The target was a putative invertase inhibitor from Malania oleifera.

Target sequence: MKPSILSLFIVLSFFFLYGANGDKHLIEKVCKDYVQKNTNSNYSFCMSSLENVPKSRNASLRGLGFISITLVKSDAIRIQKLIKRLLNNSWTGKMDPYAKDHLVDCQKMYSDAVYTVSKAAPAFRVRDYDSANVYVSAVMDTSYDCENGYSERQGYRSPLTKSNAHMFELSAVALSIINMAGHIITK

Starting binder sequence: DKEEERKYLLHVLERYGERHPQLRERAEKLIARLQAGEDSDELVAEAQRAIDKGAKLSRDQRQRLMQ

Co-folded model of the target and the binder:
């Protein structure tokens, strides 16, 4: 016997209506699961990142997936613009060549990341959760590579450290939600 | 738009070819074709498949380290 795609959608919709919206705020459940499954994770960061989006309060798990992917994309664009501003500073002719090389390389990395993460929401929409995970993971890798590619010189302090850390954890939150959405659908 | 895609393909192929030895030769061949000015939908699709493989390898490696 073949279970129909319609039967799977009906069962999944039922779980979202009752499991997600029962007696607790879905964002709390998502962030508790996130920190339970991820070492060095920050519950308060997860909560505030999602709660700062007004539509998240009534979102389904799938809705939170789209919101989190949008947050990752927006943060990548924000960092791309930050790097452009830092490179356009009038004192750049006096900038440490190491710091300038860092910003130029990270500018390339974050331009690539914006392109990559733009594929995540379309993949998530058609329930290709593995591809969505891969695309968000690539943004997570970008934040790590940007930060750690220039951490070898003593005394150097990257102007991007806070931004890279923010991007890394936001990507981890989105990956956790994508995984939750994929787990419910496959099981 | 095409120029941004070409820059993206070149940058990310180089990064994943350096990171993942099993992609190195494949990435180098694709980079050479892109740098030679080849502009076919088939080349772009093959480059994107290699990049997606690289991203998957990086994700799998990270997941093993976090167990």

All structures and effects on binding described here were computational predictions, best read as plausible estimates rather than measurements.

## Variant 1

For L10K/H11R, the prediction was worse binding than the starting design, which remained the incumbent (the best design so far). In binder helix 1, Leu10 had made no consistent target contact, while His11 had packed against target Lys108 and Asp112. The variant could not be placed reliably. A positively charged arginine may have been unwelcome beside Lys108, although the substitutions were not tested separately.

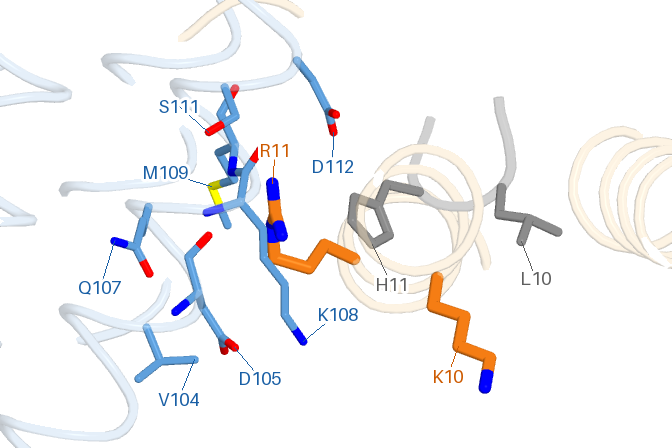
L10K/H11R overlaid on the incumbent's pose near target Lys108, Met109 and Asp112, with old side chains gray, new ones orange and target residues blue. Dashes in these pictures mark polar contacts in a single prediction; some don't hold up in repeat predictions, and the text doesn't count them.

## Variant 2

R19F/K56F produced looser predicted binding than the incumbent and was discarded. Binder Arg19, in helix 1, had formed a salt bridge with target Asp145. Lys56, in helix 3, had paired with target Asp130 and packed against Val134. Phenylalanine can form neither ion pair, which may explain why no dependable pose emerged.

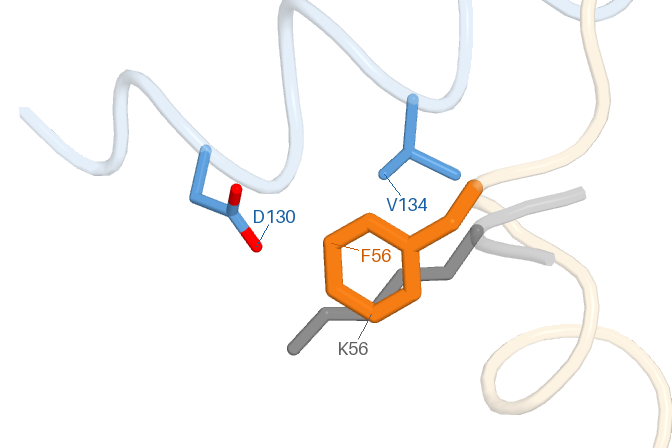
K56F overlaid on the incumbent's pose beside target Asp130 and Val134.

## Variant 3

V12Q/Q48D yielded a binder predicted to grip the target far more firmly, and it became the incumbent. Binder Gln12 packed against target Asp112 as valine had, but offered the carboxylate a polar neighbor. In helix 3, Asp48 turned a hydrogen bond with target Lys119 into a salt bridge, and the unchanged Asp52 began packing against target Tyr135. Either substitution could have contributed by better matching this charged surface.

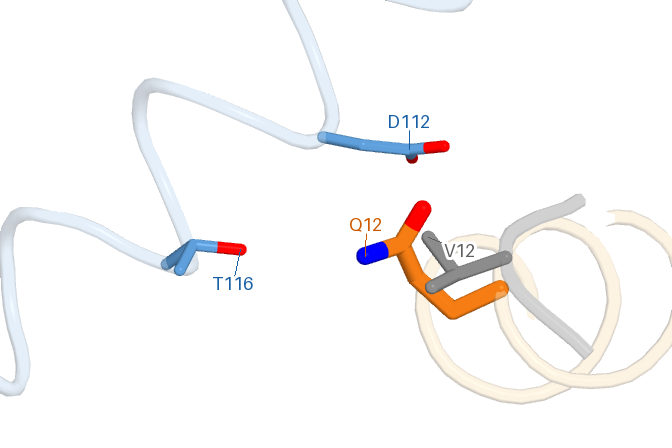
V12Q with target Asp112 and Thr116.

## Variant 4

Modelled in complex with the target, E5W/Y8S seemed about equal to the incumbent and was not adopted. Binder Trp5 kept the packing of Glu5 against target Tyr115 but lost its hydrogen bond. Tyr8 had packed against target Asp112 and Tyr115 and hydrogen-bonded to Thr116 and Lys119, whereas Ser8 only hydrogen-bonded to Asp112. New hydrogen bonds from binder Gln12 to Thr116 and Asp48 to Tyr115 perhaps compensated.

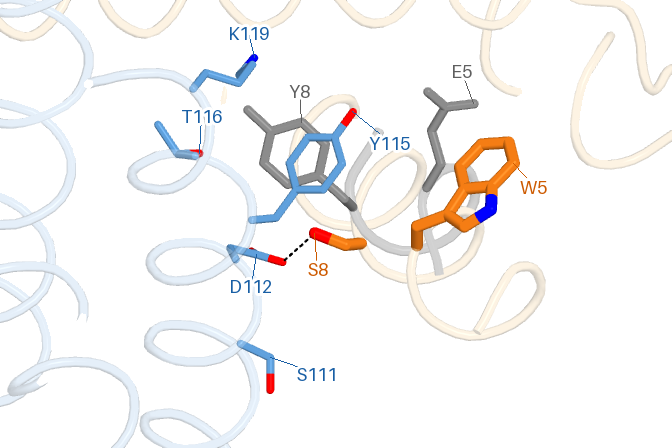
E5W/Y8S with target Asp112, Tyr115, Thr116 and Lys119.

## Variant 5

In simulations, R19Q/R62E bound far less favorably than the incumbent and was rejected. Binder Arg62, in helix 3, had hydrogen-bonded to target Ser137, packed against Met140 and formed a salt bridge with Asp141. No reliable pose was found. Glu62 presumably repelled Asp141, while neutral Gln19 could not replace the ion pair with target Asp145.

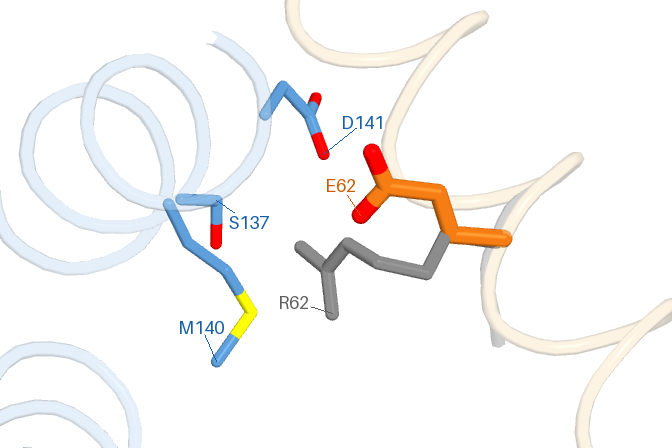
R62E overlaid on the incumbent's pose near target Ser137, Met140 and Asp141.

## Variant 6

With D48E/R62V, predicted binding was greatly diminished, and the incumbent stood. This variant also lacked a credible pose. Binder Glu48 preserved the charge that had paired with target Lys119, on a longer side chain. Short, nonpolar Val62 could neither pair with target Asp141 nor hydrogen-bond to Ser137 through its side chain, making it the likelier cause.

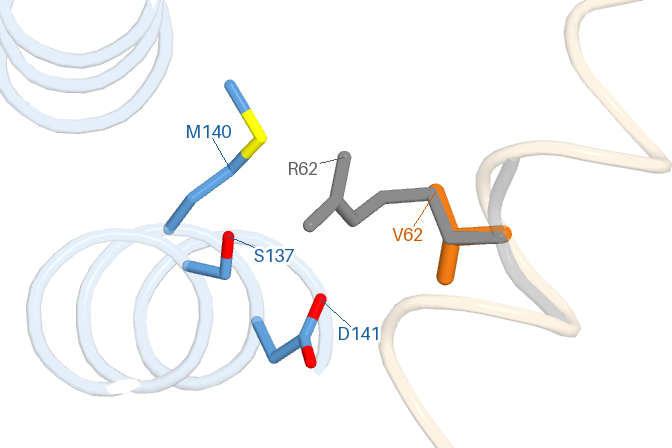
R62V overlaid on the incumbent's pose near target Ser137, Met140 and Asp141.

## Variant 7

The forecast for A55M/Q63N was better binding, and both substitutions were carried forward. Binder Ala55, in helix 3, had only grazed target Val134 and Ala138, whereas Met55 packed against both and reached Thr116 and Tyr135. Its long, flexible side chain appeared to fill a largely nonpolar space, outweighing a lost hydrogen bond from binder Tyr8 to target Lys119. Position 63 made no sustained contact in either form.

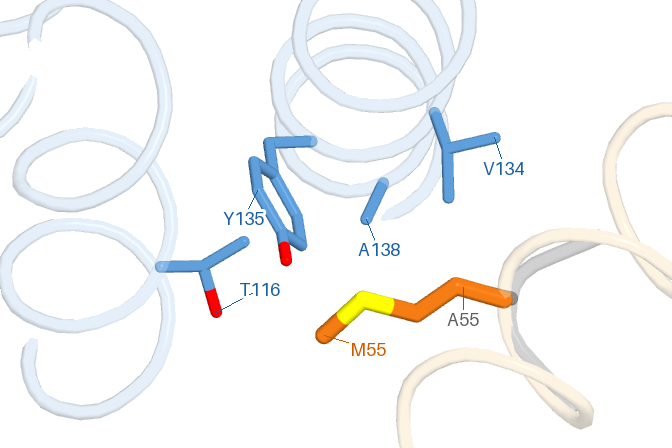
A55M with target Thr116, Val134, Tyr135 and Ala138.

## Variant 8

K7Q/R19K produced roughly equivalent predicted binding and did not displace the incumbent. Neither lysine nor glutamine at binder position 7 touched the target consistently. Lys19 preserved the salt bridge with target Asp145, suggesting that either basic side chain could serve there.

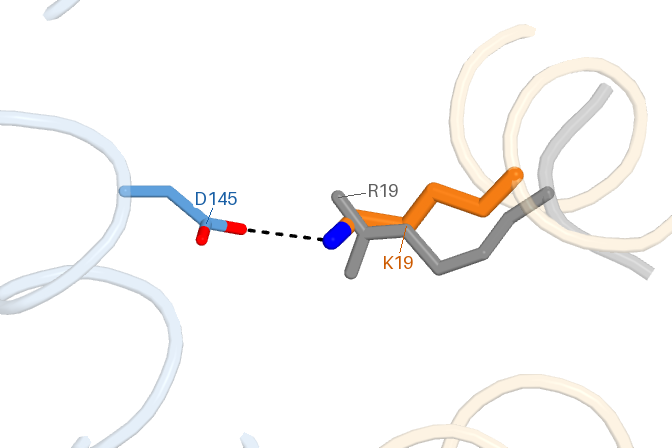
R19K with target Asp145.

## Variant 9

Y8S/K56L gave a binder expected to hold the target far less firmly, and it was discarded. Binder Ser8 lost the tyrosine's contacts with target Asp112, Tyr115 and Thr116, and Leu56 lost the lysine's packing against Val134. The pose shifted, breaking hydrogen bonds from binder His11 to Asp112 and Asp52 to Tyr135, along with the salt bridge from Arg15 to target Asp145. Since Y8S had been tolerated alongside E5W, its cost probably depended on context.

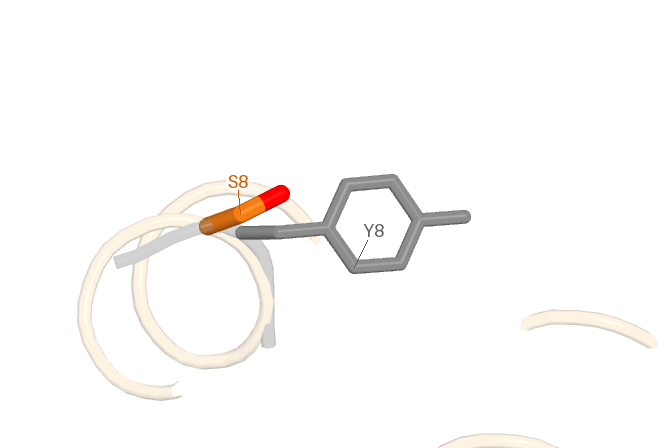
Y8S with the earlier binder overlaid on the new pose and no target residue near enough to draw.

## Variant 10

In the modelled complex, Y8N/K56H appeared to be a weaker binder and was set aside. Binder Asn8 traded the tyrosine's contacts for a hydrogen bond to target Ser111, while His56 still packed against Val134 and hydrogen-bonded to Asp130. Binder Glu4, Gln12 and Asp48 gained hydrogen bonds to target Ser111, Thr116 and Tyr115, respectively, but Glu5 lost its bond to Tyr115. The added polar contacts may not have made up for the missing aromatic packing.

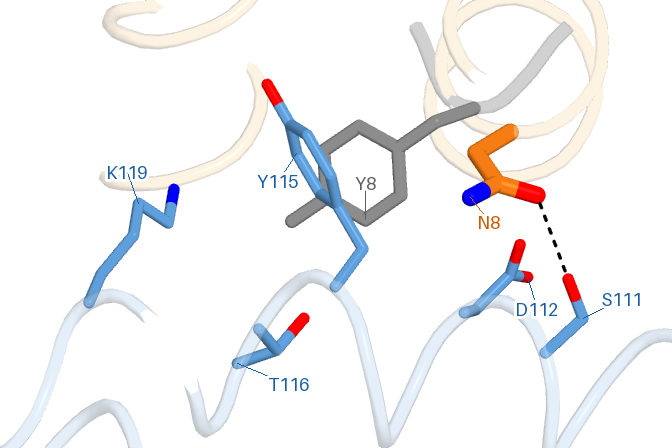
Y8N with target Ser111, Asp112, Tyr115 and Thr116.

## Variant 11

D52P/R59N bound far less favorably in simulation, leaving the incumbent in place. Binder Asp52 had paired with target Lys119 and both hydrogen-bonded to and packed against Tyr135. Arg59 had paired with target Asp130, hydrogen-bonded to Asn133 and packed against Ser137. No trustworthy pose remained, plausibly because both charges were removed and proline could also distort helix 3.

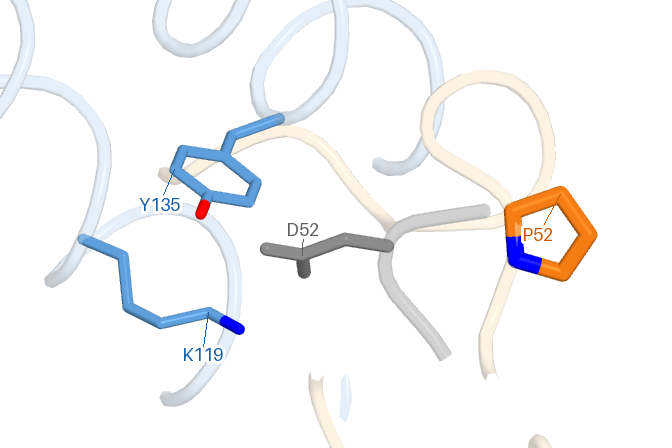
D52P overlaid on the incumbent's pose beside target Lys119 and Tyr135.

## Variant 12

Predicted binding of H11F/S58G was sharply diminished, and the variant was dropped. Binder Phe11 packed against target Lys108 and Met109 but gave up the histidine's packing and hydrogen bond with Asp112, which suggested a need for a polar ring there. Binder Glu5 also lost its hydrogen bond to target Tyr115. Gly58, like serine, only brushed target Asp141, but may have destabilized helix 3.

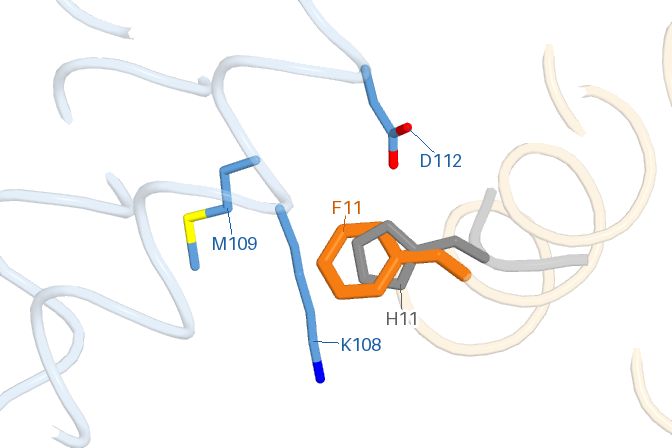
H11F with target Lys108, Met109 and Asp112.

## Variant 13

For E5D/Y8I/H11Y/D48E, the outlook was much worse binding, and none of the substitutions was retained. In helix 1, they replaced binder residues that had hydrogen-bonded to target Tyr115 (Glu5), Thr116 (Tyr8) and Asp112 (His11). Binder Asp48 had by then only grazed target Lys119. Disruption along helix 1 thus seemed the likelier cause, though without a reliable pose it could not be localized.

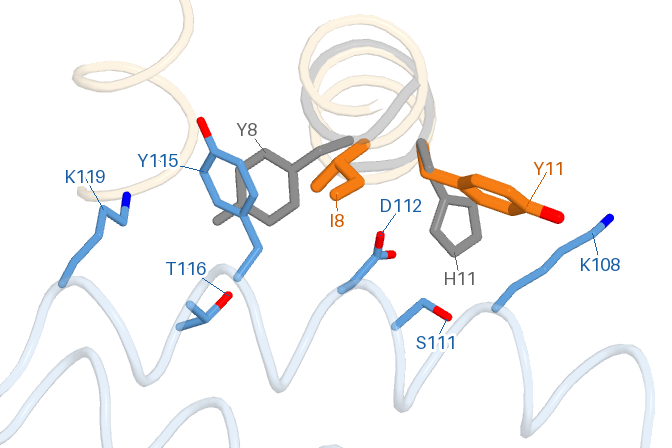
Y8I/H11Y overlaid on the incumbent's pose near target Lys108, Asp112, Tyr115 and Thr116.

## Variant 14

E4Q/E5R/R15H/R62K produced tighter predicted binding and became the incumbent. Binder Lys62 kept the arginine's contacts with target Ser137, Met140 and Asp141 and added a hydrogen bond to the Ser137 backbone. Arg5 packed against target Tyr115 in place of a hydrogen bond, His15 gave up the salt bridge with Asp145, and position 4 still made no regular contact. A better fit of lysine was plausible, but no substitution could be credited individually.

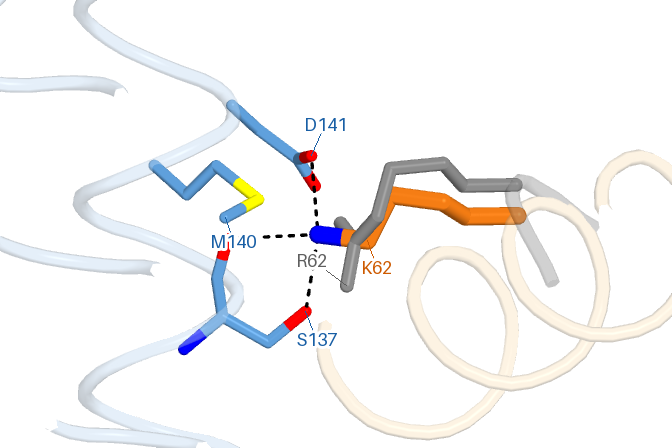
R62K with target Ser137, Met140 and Asp141.

## Variant 15

Q12N/D52Y/R59Y/K62D yielded a binder predicted to grip less firmly, and it was rejected. Binder Asn12 hydrogen-bonded to target Asp112. Tyr52 hydrogen-bonded to target Ser131 and packed against it, Val134 and Tyr135, while Tyr59 packed against Asn133, Val134 and Ser137. However, their predecessors' salt bridges with Lys119 and Asp130 vanished, and Asp62 placed a like charge beside target Asp141. The pose shifted, bringing binder Tyr8 and Asp48 against Lys119. Poorer charge matching probably outweighed the new contacts.

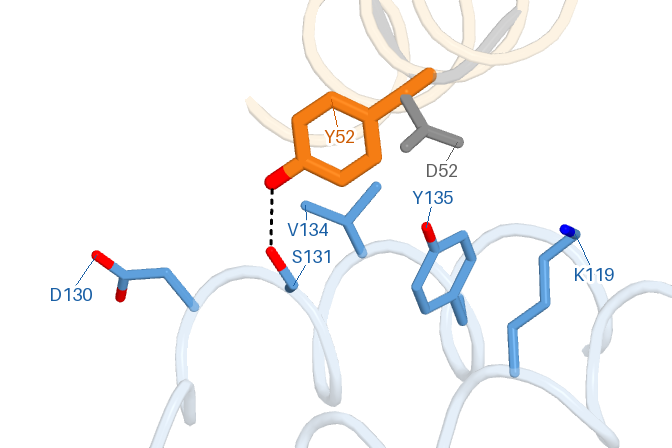
D52Y with target Lys119, Ser131, Val134 and Tyr135.

## Variant 16

Modelled with the target, K56L/S58H seemed a weaker binder and was not kept. Binder Leu56 only skimmed target Asp130 and Val134, where lysine had packed against the valine, and His58 remained marginal to Asp141. Binder Arg59 gained packing against Val134, but Lys62 lost its contacts with target Met140 and the Ser137 backbone. Helix 3 may therefore have sat less snugly.

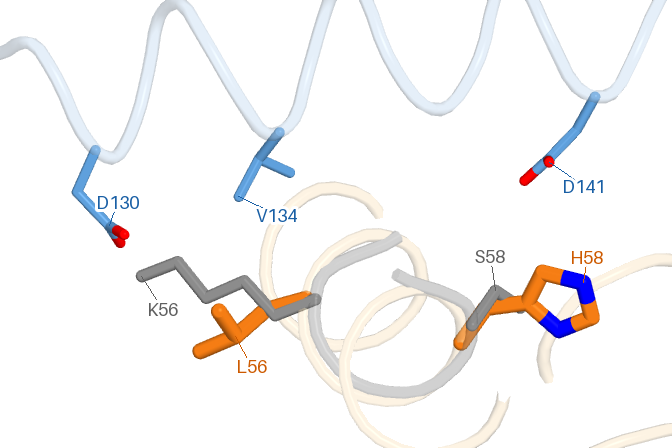
K56L/S58H with target Asp130, Val134 and Asp141.

## Variant 17

In simulations, H15R/M55A bound far less favorably, and the incumbent was retained. Binder Arg15 restored the salt bridge with target Asp145, but Ala55 lost the methionine's packing against Thr116, Tyr135 and Ala138. Binder Tyr8 switched its hydrogen bond from Thr116 to target Lys119, and Lys62 lost its hold on Met140 and the Ser137 backbone. Together with variant 7, this pointed to the methionine as the probable source of the difference.

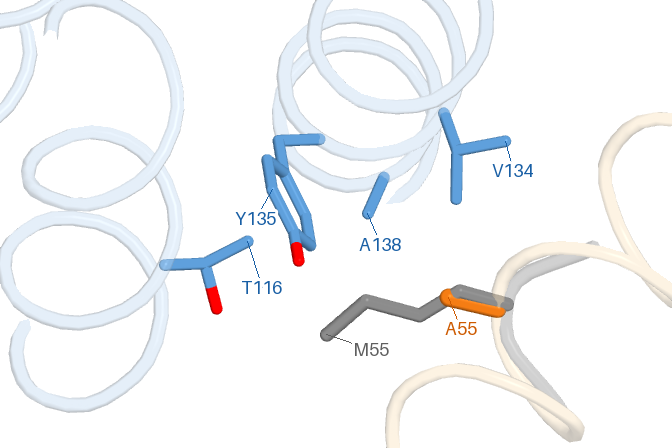
M55A with target Thr116, Val134, Tyr135 and Ala138.

## Variant 18

With Q12Y/K62R, computed binding was greatly diminished, and the variant was discarded. Binder Tyr12 still packed against target Asp112, and Lys56 gained a salt bridge with Asp130. Arg62 paired with target Asp141 but lacked the lysine's contacts with Ser137 and Met140. Because arginine had reached those residues in earlier incumbents, bulky Tyr12 may have disturbed the fit, although the contacts did not establish this.

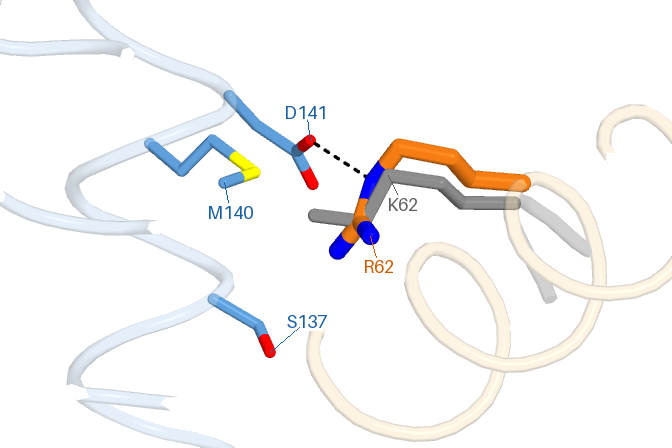
K62R with target Ser137, Met140 and Asp141.

## Final design and target preferences

Variant 14 was the best design overall, carrying E4Q/E5R/V12Q/R15H/Q48D/A55M/R62K/Q63N. Its interface was modelled with confidence, and its predicted binding was far better than that of the starting design.

Final binder sequence: DKEQRRKYLLHQLEHYGERHPQLRERAEKLIARLQAGEDSDELVAEADRAIDKGMKLSRDQKNRLMQ

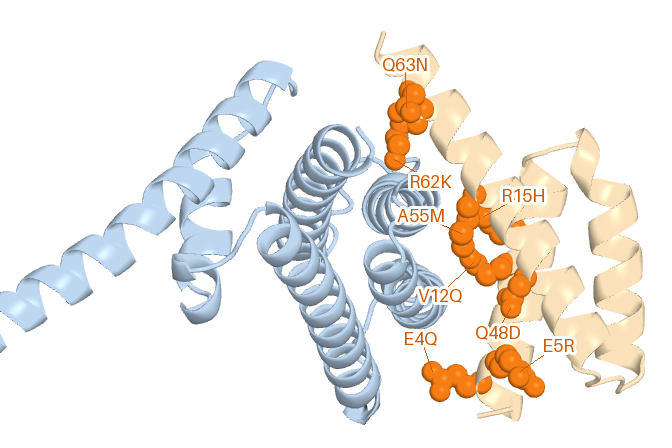
The final complex, with the target pale blue, the binder pale orange and side chains that differ from the start shown as orange spheres.

The predictions favored a binder that set helices 1 and 3 against the target's helical face, combining nonpolar packing with complementary charges. On binder helix 3, they favored methionine at position 55 against target Thr116, Tyr135 and Ala138, and aspartate at 52 for Lys119 and Tyr135. Long basic side chains suited the remainder: Lys56 against target Val134, Arg59 for Asp130, Asn133 and Ser137, and Lys62 for Ser137, Met140 and Asp141.

On binder helix 1, they favored His11 and Gln12 as moderately sized polar partners for target Asp112, with Tyr8 spanning Asp112, Tyr115 and Thr116. Position 5, against Tyr115, accepted varied side chains, and the salt bridge from position 15 to target Asp145 appeared dispensable.

With the caveat that substitutions were always tested in combination, the predictions argued against acidic or nonpolar residues at binder position 62, a return to alanine at 55, and leucine or phenylalanine at 56. They also disfavored proline at 52, removing the charges at 52 and 59, and bulkier replacements at 11 and 12. Shrinking Tyr8 was tolerated only when tryptophan occupied position 5.